User: The target is a YlxM family DNA-binding protein from Bacillota.

Target sequence: MGKFERMALLSDFYGDLLTERQQEVIRFYYEQDLSLGEIAEHLNITRQAVHDILKRAERALEHYEEKLRLLDSFLKEKGASDPQEGR

Starting nanobody, numbered sequentially along the chain: QVQLVESGGGLVQAGGSLRLSCAASGFTFSDYLMGWYRQAPGKQRELVAAITDDGRKLYADFVKGRFTISRGNAKNTVYLQMNSLSVEDTAVYYCATVDISPDSSSDDIYWGQGTQVTVSS

Folding the sequences together gives this model.
């Protein structure tokens, strides 16, 4: 699974746990495909601030997954449609 | 040491309601998540709902709209209001907390003893 697809799924699982500003930046970047510069213009902040917010949001999403494993459980359930391997 | 004390489980008829409570103590996390998991016989333990210390909430898809997680006046108490219960909700419900600090060295989820919820048809 690529990073973009993974972050989109993690955002679906854990997005409600992010701060409001983190949710905005994640949605602009991963759902609306805006560049950091475009997001900076929309939010009237620097491109560096957008980059920092995005990286913190991504770390938070991965951190929730490390602790809660919802994506991992979801993928195992989809893999359970092939349960005959006994793995 | 973390201590979690659940109450409010029991037997209820389908369509009925229960309110679970959990009082927590003994953790010094700067950042934490409290919530509820459940485990039905023969199934894996699964997250039901969670709430951050500042009130942000997460629900599993299967319970969205029927259950409400909330925090008591003291930050270390959480509730799960369960409405429109069905037989599929029969499980042991566990209160849980996890340190979500970026600096946390532990990935462990801390568990209560569990409280049985049984929904009869």

All structures and binding changes here come from computational prediction, not laboratory measurement.

Is the binder's double mutation p.Arg56Gln and p.Pro102His likely to hurt the interaction?

Model: Yes, it is predicted to hurt. In CDR2, Gln56 keeps arginine's packing and backbone hydrogen bond with target Leu17, and adds a bond to the Leu18 backbone. In CDR3, His102 rests against target His63, which proline only grazes. These added contacts do not explain the decline, and either mutation could be responsible.

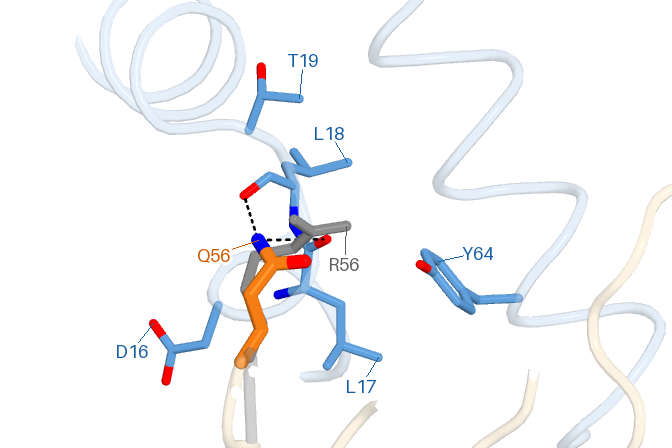
The p.Arg56Gln mutation, with the old side chain gray, the new one orange, and target residues including Leu17, Leu18 and Thr19 blue. Here and below, any dashes link polar atoms that lie close in one sampled model; the text follows the consensus of the predictions, so the two can differ.

User: Is the target expected to be bound less tightly after p.Ile100Ser?

Model: Yes, less tightly in the prediction. Ile100 in CDR3 lies against target Tyr64 and makes a backbone hydrogen bond with His63, whereas serine finds no stable contact. Binder Ser104 and Ser106 also lose their bonds to target Lys67, and binder Leu33 shifts from target Leu17 to Tyr64. A small polar side chain probably cannot anchor the loop on the aromatic ring.

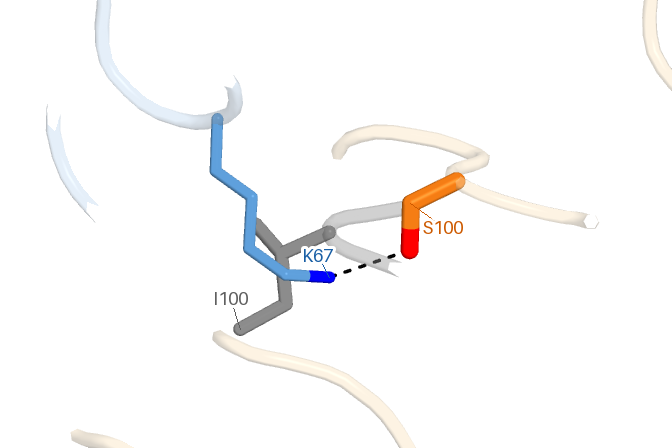
The p.Ile100Ser mutation and target Lys67, with the earlier binder overlaid on the candidate's pose.

User: Is it true that a candidate with p.Leu33Val and p.Thr52Tyr is predicted to bind more poorly than the baseline, the best design so far?

Model: Yes, predicted binding is far poorer. In the baseline, Leu33 in CDR1 sits against target Leu17 and Leu68, while Thr52 in CDR2 brushes Leu17 and Tyr64. The candidate cannot be placed reliably. Valine may be too short to reach the leucines, or tyrosine too bulky beside them.

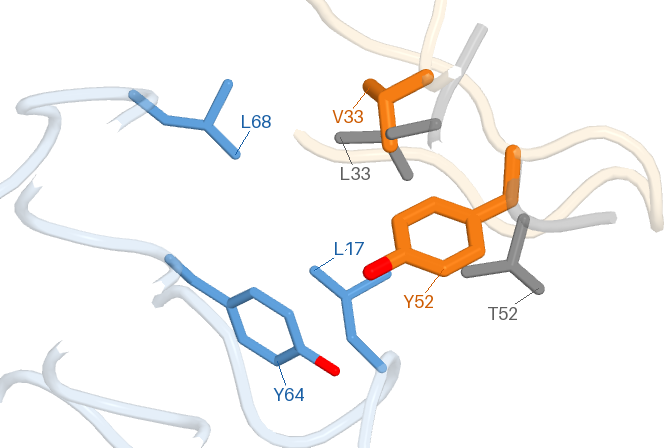
The p.Leu33Val and p.Thr52Tyr mutations with target Leu17, Tyr64 and Leu68.

User: What do p.Arg56Val and p.Asp99Ile do to predicted affinity?

Model: They lower it sharply in the model, leaving no dependable binding arrangement. Binder Arg56 normally reaches target Leu17, and Asp99 in CDR3 has a backbone hydrogen bond with target Lys67. Valine lacks arginine's reach and side-chain donors, and branched isoleucine might reshape CDR3, but their effects cannot be separated.

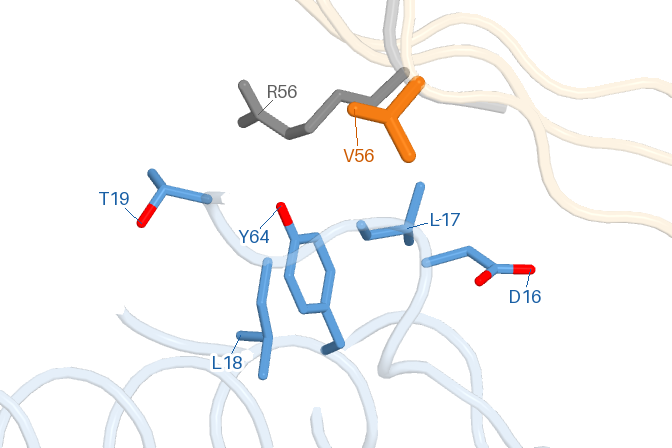
The p.Arg56Val mutation, overlaid on the baseline pose, with target Leu17, Leu18 and Thr19.

User: Is p.Arg56Lys likely to harm the interaction?

Model: Yes, the modelled interaction weakens. Lysine lies along target Leu17 and Leu18 but lacks arginine's hydrogen bond to the Leu17 backbone. Since the positive charge is preserved, the shape and hydrogen bonding of arginine's guanidinium group seem to matter beyond charge alone.

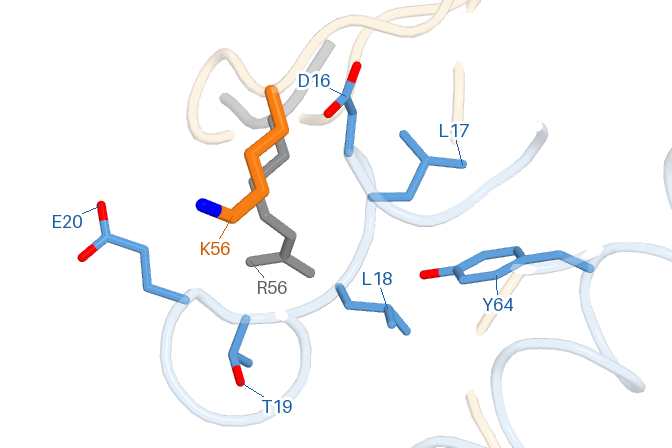
The p.Arg56Lys mutation with target Asp16 through Glu20 and Tyr64.

User: Does the model have the target bound less tightly after p.Lys57Trp?

Model: Yes, it predicts much looser binding. Lys57 in CDR2 only skims target Asp16 and Leu17, yet with tryptophan the binder has no trustworthy placement. Such light contacts do not explain so large an effect. The indole may crowd the loop, or lysine's charge may be useful near the aspartate.

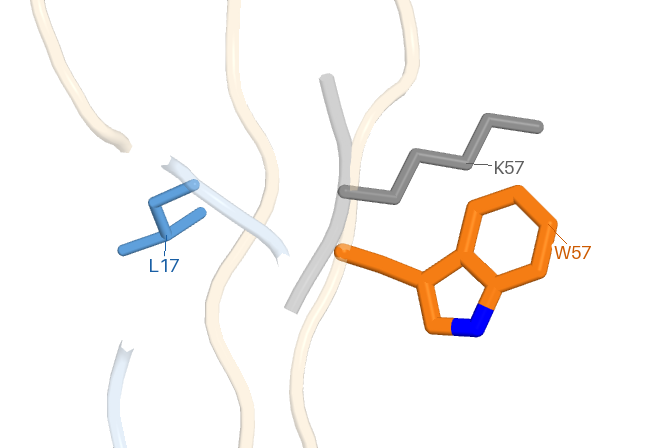
The p.Lys57Trp mutation with target Leu17.

User: Is a candidate carrying p.Ile100Leu and p.Ser106Tyr computed to bind more poorly than the baseline?

Model: Yes, computed binding is poorer. Leu100 preserves isoleucine's contacts with target His63 and Tyr64. Tyr106, also in CDR3, gives up serine's backbone hydrogen bond with target Lys67 and merely grazes Glu66, Lys67 and Arg69. Elsewhere, binder Arg56 gains contact with target Leu18 and Thr19, while binder Leu33 leaves Leu17. The lost bond may contribute, though neither mutation is isolated.

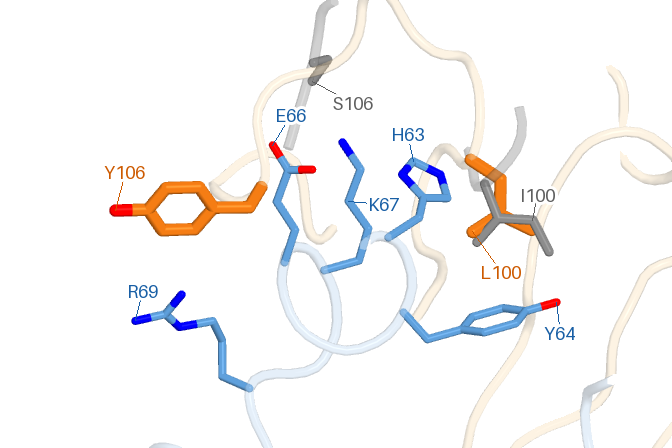
The p.Ile100Leu and p.Ser106Tyr mutations with target His63, Tyr64, Glu66, Lys67 and Arg69.

User: How do p.Leu58Phe and p.Pro102Gly affect modelled affinity?

Model: Modelled affinity falls steeply. Leu58 in CDR2 nestles against target Tyr14 and Leu17, and binder Pro102 lightly touches target His63. With both replaced, the binder's position becomes uncertain. Phenylalanine could overfill leucine's space, while glycine could make CDR3 too flexible.

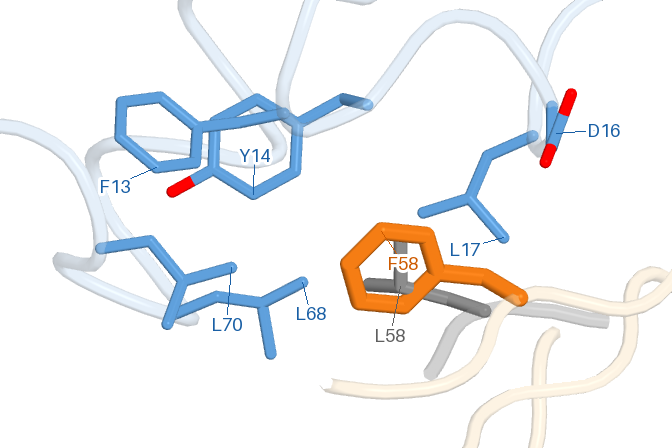
The p.Leu58Phe mutation with target Phe13, Tyr14, Leu17, Leu68 and Leu70.

User: Is p.Leu58Phe alone likely to hurt?

Model: Yes, it is predicted to hurt badly. Even with binder Pro102 retained, no convincing complex emerges, so this mutation suffices for a large loss. Both side chains are hydrophobic, which suggests that the surface at target Tyr14 and Leu17 selects for shape, accommodating leucine better than a broad, rigid ring.

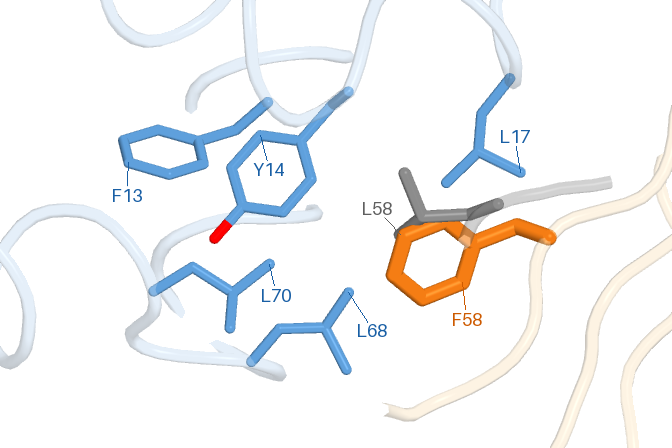
The single p.Leu58Phe mutation with target Phe13, Tyr14, Leu17, Leu68 and Leu70.

User: Should I expect looser binding after p.Arg56Leu?

Model: Yes, looser binding is expected, and the candidate's placement is unreliable. Leucine could in principle supply hydrophobic contact with target Leu17, but its side chain cannot donate a hydrogen bond to that residue's backbone as arginine does. Hydrophobicity alone appears insufficient here.

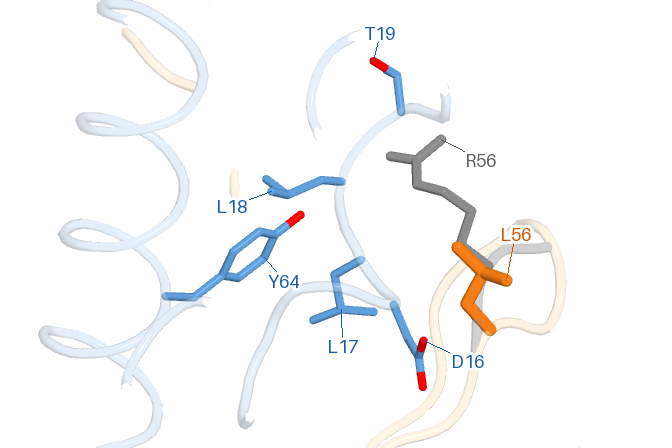
The p.Arg56Leu mutation with target Asp16 through Thr19 and Tyr64.

User: Is it true that p.Ser105Asp with p.Asp107Asn gives poorer predicted binding than the baseline?

Model: No, predicted binding is stronger, and both CDR3 mutations carry forward into a new baseline. Binder position 105 has no lasting target contact before or after. Asn107 trades aspartate's salt bridge with target Lys67 for a light touch on Glu66 and Lys67, so the contacts do not explain the gain. Moving the negative charge might ease repulsion from Glu66, but neither mutation can be credited alone.

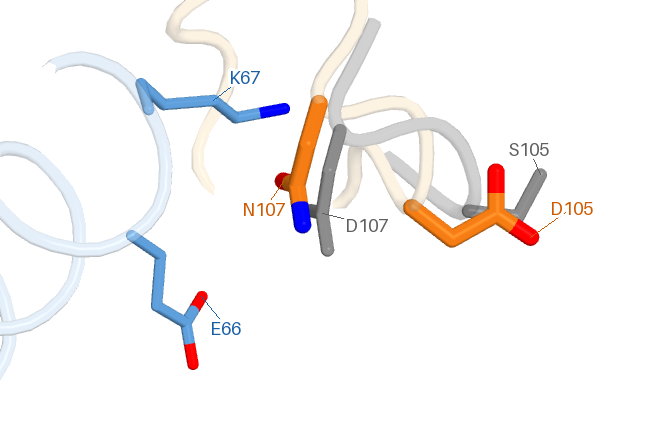
The p.Ser105Asp and p.Asp107Asn mutations with target Glu66 and Lys67.

User: What do p.Arg56Asn and p.Val98Leu do to computed affinity?

Model: Computed affinity drops greatly, with no well-defined docking. Asparagine may be too short to reproduce arginine's hold on target Leu17. Val98 in CDR3 rests against target Lys67, where a longer leucine might disturb the neighboring hydrogen bonds. Either could account for the loss.

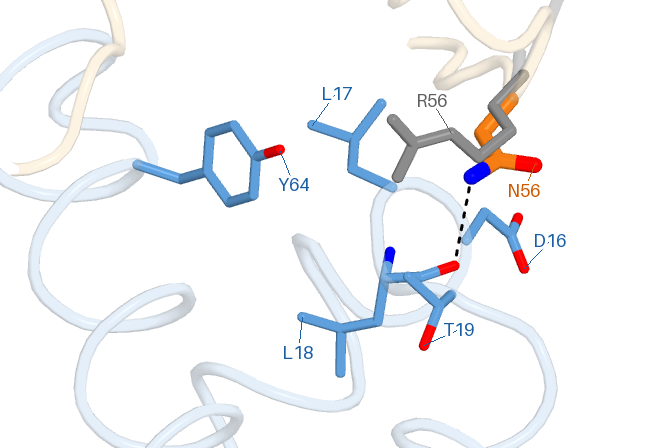
The p.Arg56Asn mutation with target Asp16 through Thr19 and Tyr64.

User: Are p.Asp99Asn and p.Asn107Arg likely to hurt the interaction?

Model: Yes, they are predicted to weaken it. Asn99 keeps the backbone hydrogen bond with target Lys67, but Arg107 replaces a lightly touching neutral residue with a positive charge near target Arg69. Repulsion is a plausible cause, especially as the pair also removes a negative charge from a loop facing basic residues.

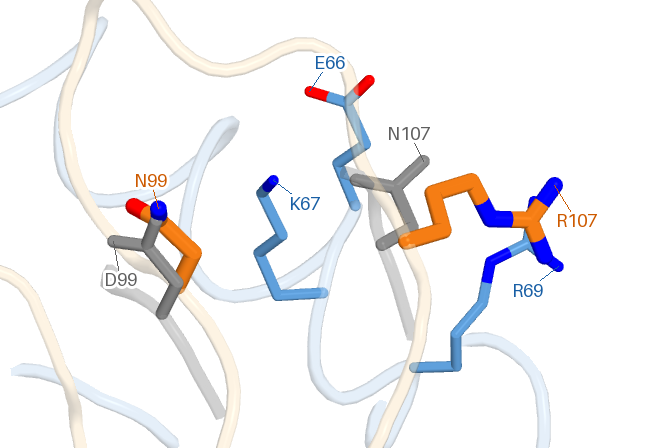
The p.Asp99Asn and p.Asn107Arg mutations with target Glu66, Lys67 and Arg69.

User: Is the target predicted to be held less tightly after p.Thr52Ile?

Model: No, far more tightly in the prediction, so this mutation joins the baseline. Thr52 grazes target Leu17, and isoleucine lightly touches both Leu17 and Tyr64, while binder Leu33 loses its contact with Leu17. These small shifts hardly explain the size of the gain. Isoleucine keeps threonine's branching but drops the hydroxyl, so it may suit these nonpolar neighbors without much added bulk.

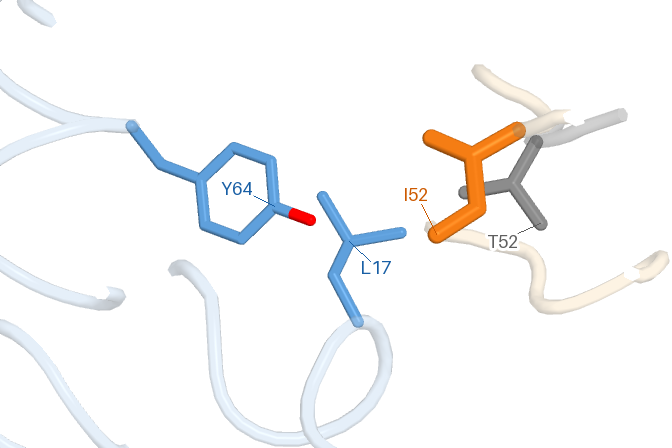
The p.Thr52Ile mutation with target Leu17 and Tyr64.

User: Is a candidate with p.Lys57Ile and p.Ile100Glu expected to bind more poorly than the baseline?

Model: Yes, it is expected to bind far more poorly. Ile57 skims target Asp16 and Leu17 just as lysine does. Glu100, however, loses isoleucine's packing on target Tyr64 and backbone bond with His63. The hydrogen bonds from binder Ser101 to His63 and binder Ser104 to Lys67 also disappear. A carboxylate probably suits this aromatic surface poorly, although the mutation at 57 may contribute.

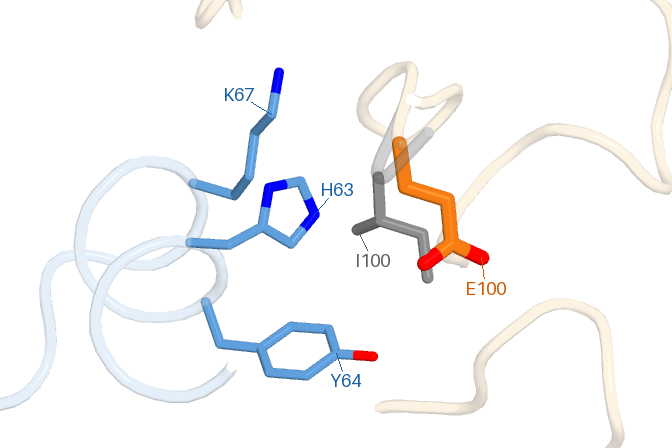
The p.Ile100Glu mutation with target His63, Tyr64 and Lys67.

User: What does p.Pro102Asn do to predicted affinity?

Model: Nothing meaningful; predicted affinity holds steady, and the baseline keeps proline. Both residues only brush target His63. Binder Ser101 and Ser104 lose their hydrogen bonds with target His63 and Lys67, respectively, which suggests that these bonds are not essential.

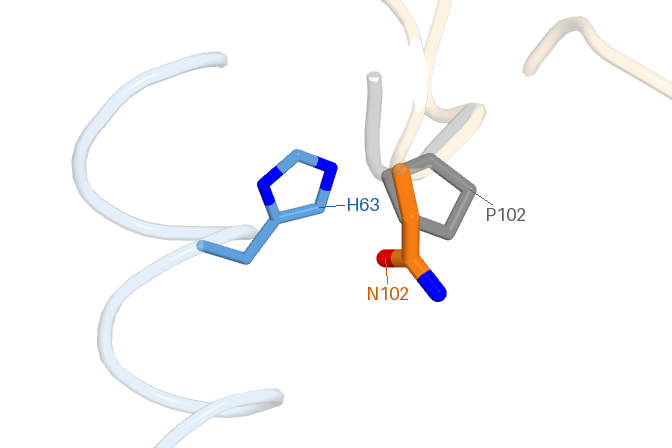
The p.Pro102Asn mutation with target His63.

User: Are p.Leu58Trp and p.Val98Asp likely to damage the interaction?

Model: Yes, severely, according to the prediction, which yields no reliable complex. Tryptophan probably crowds leucine's place against target Tyr14 and Leu17, consistent with the phenylalanine result. Asp98 could in principle attract target Lys67, but it sacrifices valine's nonpolar surface there. Its own effect remains unknown.

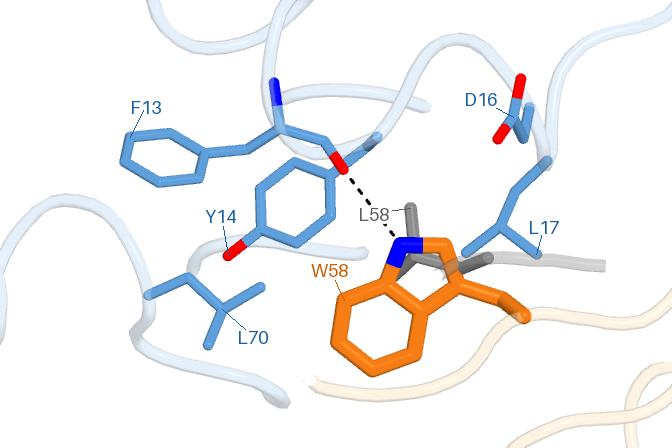
The p.Leu58Trp mutation with target Phe13, Tyr14, Asp16, Leu17 and Leu70.

User: Is modelled binding less tight after p.Ile52Trp?

Model: Yes, modelled binding is much less tight. Instead of isoleucine's light contact with target Leu17 and Tyr64, tryptophan lies against Phe13 and Leu70 and hydrogen bonds to the Phe13 backbone. Those contacts belong to a different binding orientation, suggesting that the indole does not fit the original one.

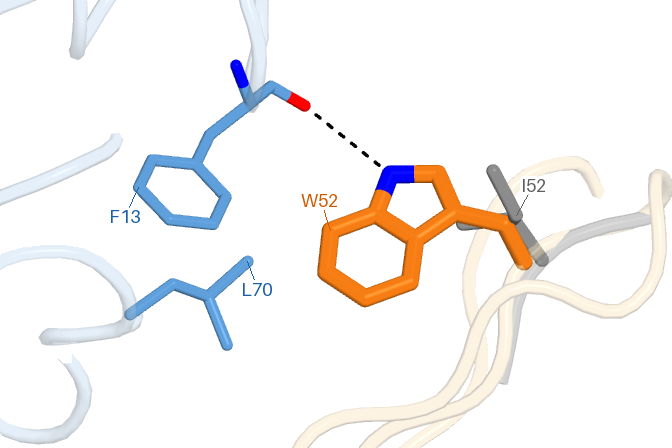
The p.Ile52Trp mutation with target Phe13 and Leu70, the baseline binder overlaid on the candidate's pose.

User: Is it true that p.Ile52Thr with p.Ile100Leu is predicted to bind more poorly than the baseline?

Model: Yes, predicted binding is far poorer. Thr52 still grazes target Leu17 but no longer Tyr64. Leu100 retains the contacts with target His63 and Tyr64 and adds one with Lys67. Binder Arg56 loses its baseline bond to the target's Leu18 backbone and its contact with Thr19, and binder Ser101 loses its bond with His63. Undoing the favorable mutation at 52 is the likeliest cause, though leucine may share responsibility.

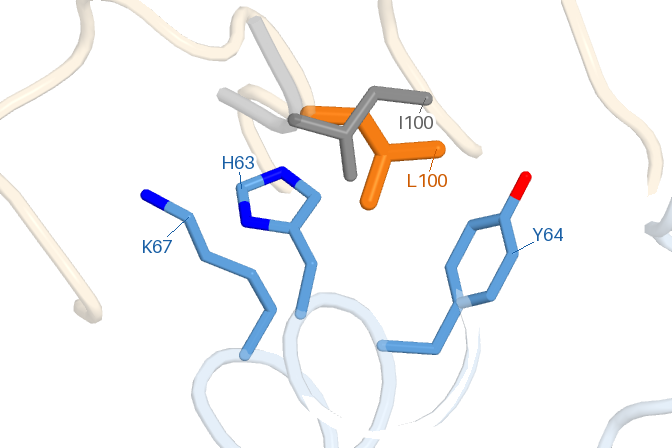
The p.Ile100Leu mutation with target His63, Tyr64 and Lys67.

User: Which design comes out best overall?

Model: The one carrying p.Thr52Ile, p.Ser105Asp and p.Asp107Asn, which is predicted to bind far better than the starting nanobody. Its interface is modelled with confidence, and in this final structure binder Asn107 hydrogen bonds to target Lys67.

Final sequence: QVQLVESGGGLVQAGGSLRLSCAASGFTFSDYLMGWYRQAPGKQRELVAAIIDDGRKLYADFVKGRFTISRGNAKNTVYLQMNSLSVEDTAVYYCATVDISPDSDSNDIYWGQGTQVTVSS

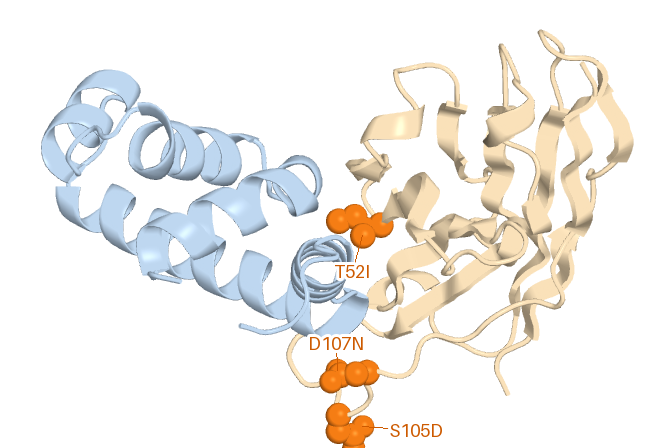
The whole final complex, with the target pale blue, the binder pale orange, and the side chains from p.Thr52Ile, p.Ser105Asp and p.Asp107Asn as orange spheres.

User: What does this target want from a binder?

Model: The predictions favor medium-sized aliphatic side chains on its hydrophobic surface: binder Leu58 against target Tyr14 and Leu17, Ile100 against Tyr64, and Ile52 near Leu17 and Tyr64. Binder Leu33 and framework Leu47 cover target Leu68 and Leu70, respectively. At binder position 56, they favor arginine, whose length and hydrogen bond donors let it lie along target Leu17 through Thr19 and bond to the backbone.

In CDR3, the favored arrangement surrounds target Lys67 with packing from Val98 and hydrogen bonds from Asp99, Ser104, Ser106 and Asn107, while Ile100 and Ser101 make backbone bonds with target His63. Neutral Asn107 together with Asp105 is preferred to the original salt-bridging arrangement.

The predictions argue against large aromatics at binder positions 52, 57 and 58, replacing Arg56, and polar side chains at 100. Less certainly, because the evidence comes from a paired mutation, they also disfavor a positive charge at binder position 107, near target Arg69.